Side-chain substitutions in a minibinder against a Bacteroidales winged helix-turn-helix protein

The starting design is an 89-residue minibinder that rests its first and third helices against a winged helix-turn-helix domain-containing protein from Bacteroidales. All structures and outcomes described here are computed, and none comes from a binding experiment.

Target sequence: MVTFDGITQNLSARQTDILVLLAQSIGQLVPRDEILDTVWGNSSYANSMSLNVQITYLRHILALDTTVKIISIKKKGYILQITS

Starting binder: SPEELAIYQKNMIAMDEVASEFTAAIALLAAGKKSEVAPEDAKSLYDRSAKLVDSYKEMAEKDPDWKEVYEDSVKLHALVKEMRDEVLQ

Binder helix 1 runs the length of the site. Its L5, Y8, Q9, M12 and M15 cover a largely nonpolar stretch formed by target V53, Y57, H60 and I61. Further along, binder D16 and S20 make polar contacts with target R14, while binder A19, F22 and T23 meet target A46 and S44. Helix 3 lies alongside, reaching from target H60 past M49 to Y45. Each variant is compared with the reference, the best design up to that point, which is initially the starting design. Substitutions always refer to the binder.

(1) M12R replaces a helix 1 methionine that lies against target Q15, V53, Q54 and Y57. The variant is predicted to bind worse. It cannot be placed reliably on the target, so its contacts are unknown. A charged guanidinium group is probably a poor match for the nonpolar surfaces of the valine and tyrosine.

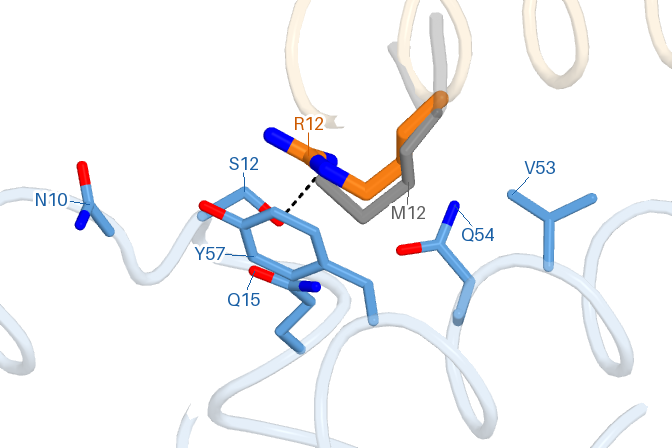
M12R near target N10, S12, Q15, V53, Q54 and Y57, with the old side chain in gray, the new one in orange and target residues in blue. Here and below, any dashes link polar atoms that lie close in one sampled model; the description keeps to bonds found in a majority of the models.

(2) A19G removes the methyl group with which this helix 1 position touches target A46. The result is a large predicted loss, with no dependable model of the complex. Glycine offers no side chain for that contact and also tends to destabilize helices, and either effect could contribute.

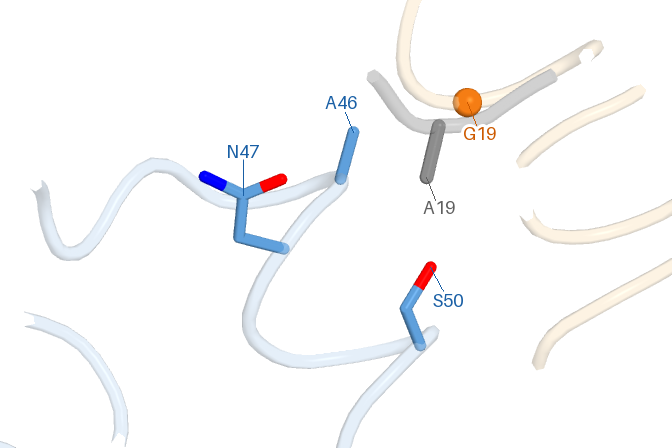
A19G beside target A46, N47 and S50.

(3) K10E+M15F+T23N alters three positions in helix 1. Binder K10 has no persistent contact with the target, M15 touches target V53, and T23 rests against target S44 and hydrogen bonds to it. Predicted binding is essentially unchanged. E10 also stays clear of the target, F15 spreads across target M49, S50 and V53, and N23 keeps the hydrogen bond without the close packing. Binder L76 takes over from K75 against target M49. The substitutions may be individually neutral or may offset one another, and none is carried forward.

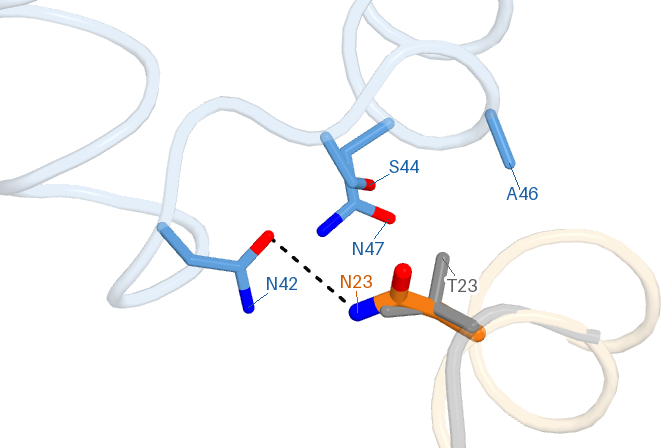
T23N with target N42, S44, A46 and N47.

(4) A19S adds a hydroxyl to the alanine facing target A46. The modelled interface deteriorates, and the binder's position becomes uncertain. Serine is nearly as small as alanine, so the likely costs are its weaker preference for helices and a polar group at a nonpolar contact.

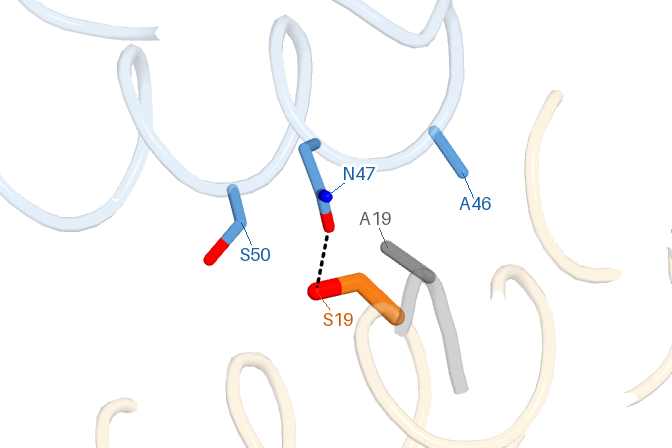
A19S and the nearby target residues A46, N47 and S50.

(5) A19E puts a longer, acidic side chain at the same contact with target A46. This variant is predicted to bind much worse and yields no trustworthy arrangement. Glutamate is comfortable in helices, which suggests that the trouble is fitting its bulk and charge into a close approach between the proteins.

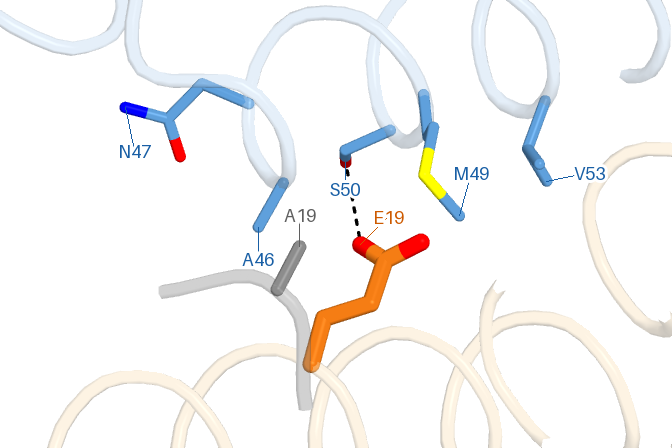
A19E among target A46, N47, M49, S50 and V53.

(6) L5F+A19Y+F22Q changes both ends of the helix 1 contact surface, where L5 touches target I61, and A19 and F22 both touch target A46. Together they give a predicted loss, and the complex is too uncertain for contacts to be assigned. Tyrosine may crowd position 19, and glutamine removes an aromatic surface, but the effects of the three cannot be separated.

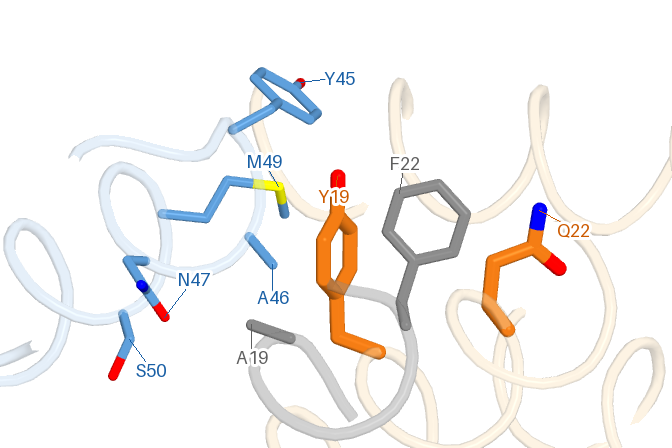
A19Y and F22Q with target Y45, A46, N47, M49 and S50.

(7) A19V keeps the side chain opposite target A46 nonpolar while enlarging it. The variant is predicted to bind worse, again without a well-defined placement. Valine branches close to the backbone, making it both wider than alanine and less suited to a helix. Taken together, the results at position 19 suggest a need for a side chain that is small, nonpolar and helix-forming.

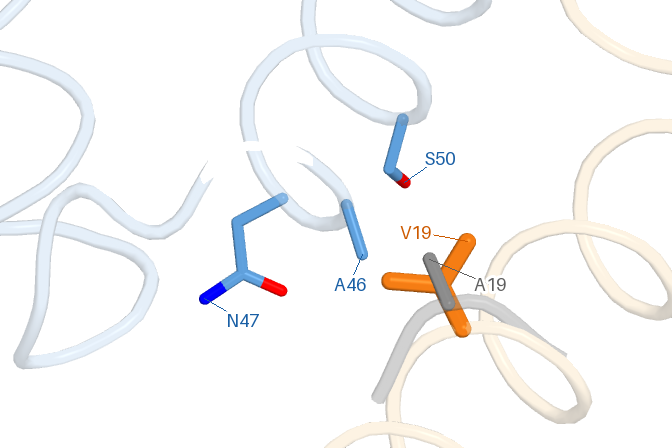
A19V next to target A46, N47 and S50.

(8) D16E+D65K+V69I involves both helices. In helix 1, D16 forms a salt bridge with target R14 and hydrogen bonds with target W40 and S50. In helix 3, D65 touches target H60, and V69 lies against target V53 and T56. The modelled interface deteriorates sharply, leaving no credible bound structure. An extra methylene could push the carboxylate at position 16 out of register with its partners, although the charge reversal at 65 or the added bulk at 69 could also be responsible.

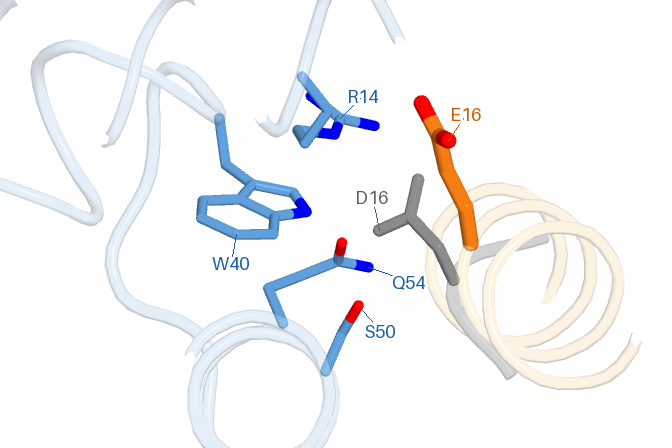
D16E with target R14, W40, S50 and Q54, the variant being overlaid on the reference pose.

(9) Q9V replaces a helix 1 glutamine that hydrogen bonds to the backbone of target N10 and leans on target Y57. The outcome is a predicted loss. Valine still touches the tyrosine but has no side-chain group for hydrogen bonding, so the missing link to the target's loop is a plausible cause.

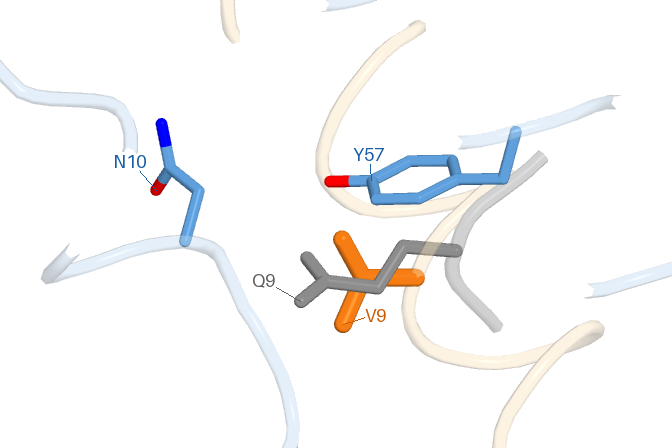
Q9V with target N10 and Y57.

(10) L5K exchanges the leucine near the start of helix 1, which contacts target I61, for lysine. The variant is predicted to bind much worse and has no reliable position on the target. Leucine against isoleucine is a typical hydrophobic pairing, and a flexible, charged side chain presumably cannot replace it.

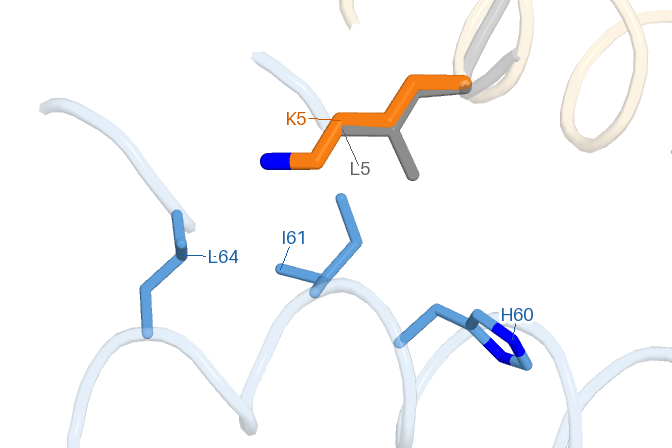
L5K near target H60, I61 and L64, with the variant overlaid on the reference pose.

(11) M12F introduces an aromatic ring in place of the methionine that touches target Q15, V53, Q54 and Y57. The modelled interface improves, and this variant becomes the reference. F12 sits against target V53 and Y57, with a backbone-mediated hydrogen bond to target Q54. Binder L5 now also reaches target Y57 and H60, and D16 settles against target W40, while binder Y8 leaves target Y57 and K75 leaves target M49. A rigid, nonpolar ring probably fills this patch better than methionine, which agrees with the poor showing of arginine here.

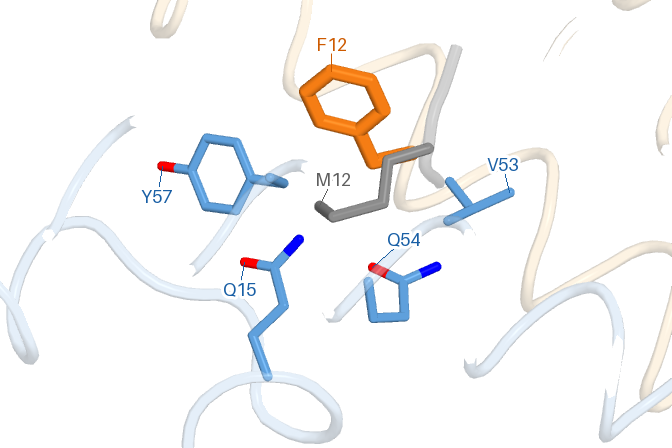
M12F with target Q15, V53, Q54 and Y57.

(12) D72F, made on the reference carrying F12, replaces a helix 3 aspartate that touches target M49 and hydrogen bonds to target N52. A large predicted loss follows, and the complex is poorly defined. The hydrogen bond is necessarily given up, and with these neighbouring residues the ring apparently finds no fit that compensates.

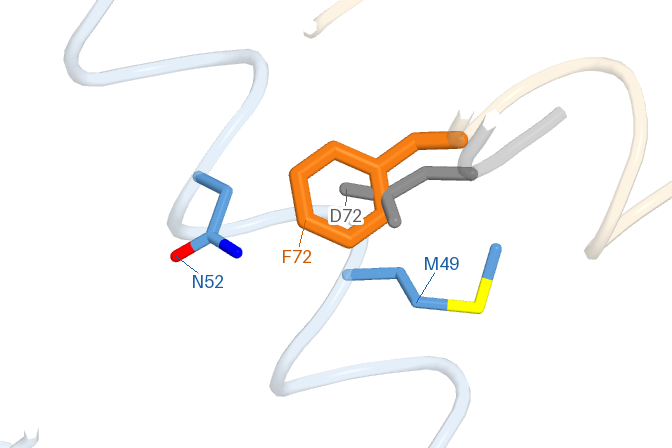
D72F beside target M49 and N52.

(13) D72N converts the same aspartate, with its contacts to target M49 and N52, into the corresponding amide. This variant is predicted to bind worse. N72 remains against the methionine but no longer hydrogen bonds to target N52. It may be that asparagine forfeits the polar contact while adding no nonpolar surface in return.

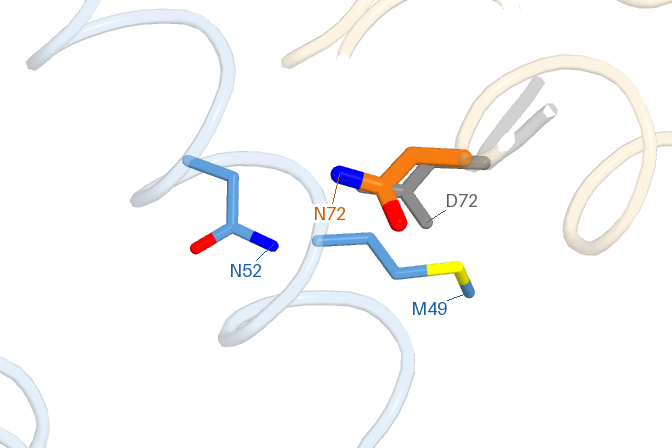
D72N beside target M49 and N52.

(14) M15F+D72F+L79A combines one substitution in helix 1 with two in helix 3. In the reference, M15 touches target M49 and V53, D72 contacts target M49 and N52, and L79 lies against target Y45. The variant is predicted to bind much better and becomes the reference. F15 covers target M49, S50 and V53, F72 covers target M49, N52 and V53, and A79 only grazes target Y45. Binder L5 gains a contact with target L64 and a backbone-mediated hydrogen bond with target Y57, and K75 returns to target M49. Since D72F alone is a large predicted loss, and M15F belonged to a neutral combination in variant 3, the gain appears to depend on context. The two rings may jointly enclose target M49 and V53, with the smaller A79 perhaps letting helix 3 settle, but no single substitution can be credited.

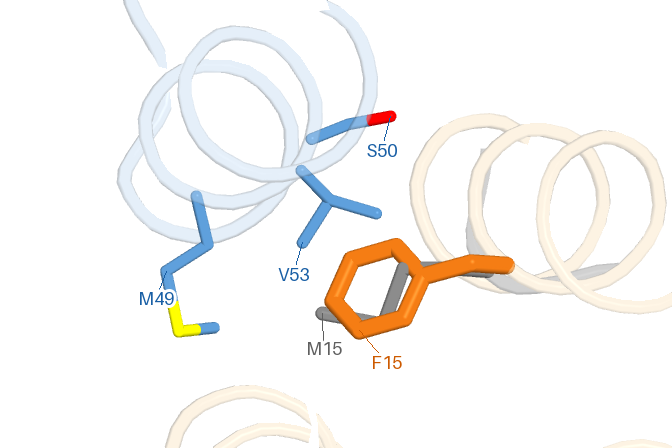
M15F with target M49, S50 and V53.

(15) Q9W is made on the reference carrying F12, F15, F72 and A79, in which Q9 hydrogen bonds to target Q15 and the backbone of target N10 and touches target Y57. The modelled interface deteriorates. Tryptophan nevertheless keeps these interactions and adds packing against target N10 and L11, so its own contacts do not explain the result. Binder L5 does lose its hydrogen bond with target Y57, which may mean that the large ring displaces the start of the helix.

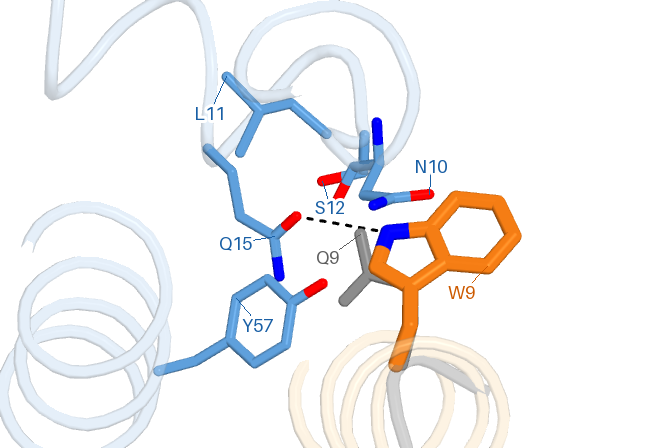
Q9W among target N10, L11, S12, Q15 and Y57.

(16) Q9E keeps the shape of the glutamine that contacts target N10, Q15 and Y57, but turns its amide into a carboxylate. The predicted loss is large, and no convincing complex emerges. Glutamate cannot donate a hydrogen bond to a backbone carbonyl as glutamine can, and its charge would be costly to bury. Either could explain why it is so poorly tolerated.

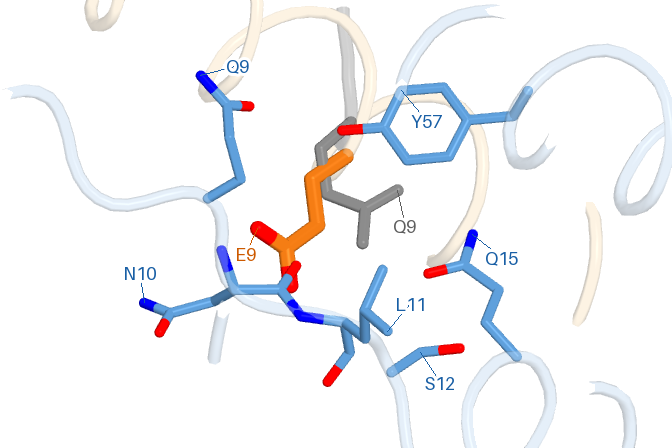
Q9E with the target's own Q9, N10, L11, S12, Q15 and Y57, the variant being overlaid on the reference pose.

(17) D16N removes the charge from the helix 1 aspartate that pairs with target R14 and hydrogen bonds to target W40 and S50. The variant is predicted to bind much worse. The binder adopts a different pose, in which N16 touches and hydrogen bonds to target Y57. Because the side chain hardly changes in size, the carboxylate and its salt bridge probably help to hold the original arrangement.

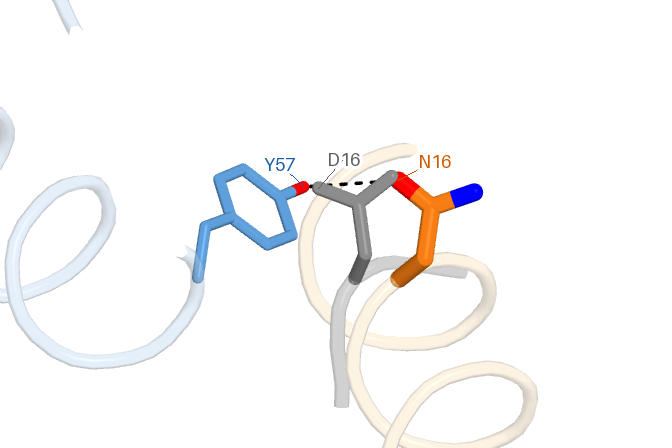
D16N with target Y57, the two binders being superimposed.

The best design overall is variant 14, which carries M12F+M15F+D72F+L79A. It is predicted to bind much better than the starting design, and its interface is modelled with confidence.

Final binder: SPEELAIYQKNFIAFDEVASEFTAAIALLAAGKKSEVAPEDAKSLYDRSAKLVDSYKEMAEKDPDWKEVYEFSVKLHAAVKEMRDEVLQ

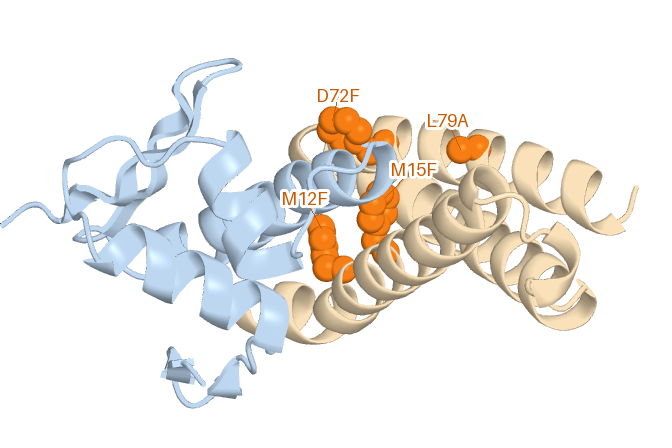
The final complex, with the target in pale blue, the binder in pale orange and the side chains that differ from the start as orange spheres.

For this target, the predictions favor a nonpolar core flanked by precisely matched polar contacts. The core consists of binder F12 against target V53 and Y57, with F15 and F72 around target M49 and V53. The ring at 72 is favored only as introduced together with F15 and A79. Leucine at binder position 5 covers target Y57, H60, I61 and L64, while W66 and V69 provide further packing around target T56. The favored polar residues are glutamine at binder position 9, for target Q15 and the N10 backbone, and aspartate at 16, for target R14, W40 and S50. At binder position 19, opposite target A46, alanine is preferred to every alternative tried.

The predictions disfavor positive charge at binder positions 5 and 12, an acidic, β-branched or very bulky residue at 9, loss of the charge at 16, and isolated replacement of the aspartate at 72 by asparagine or phenylalanine. Added hydrophobic bulk is favored over the patch formed by target M49, V53 and Y57, and even there its predicted benefit depends on the neighbouring side chains.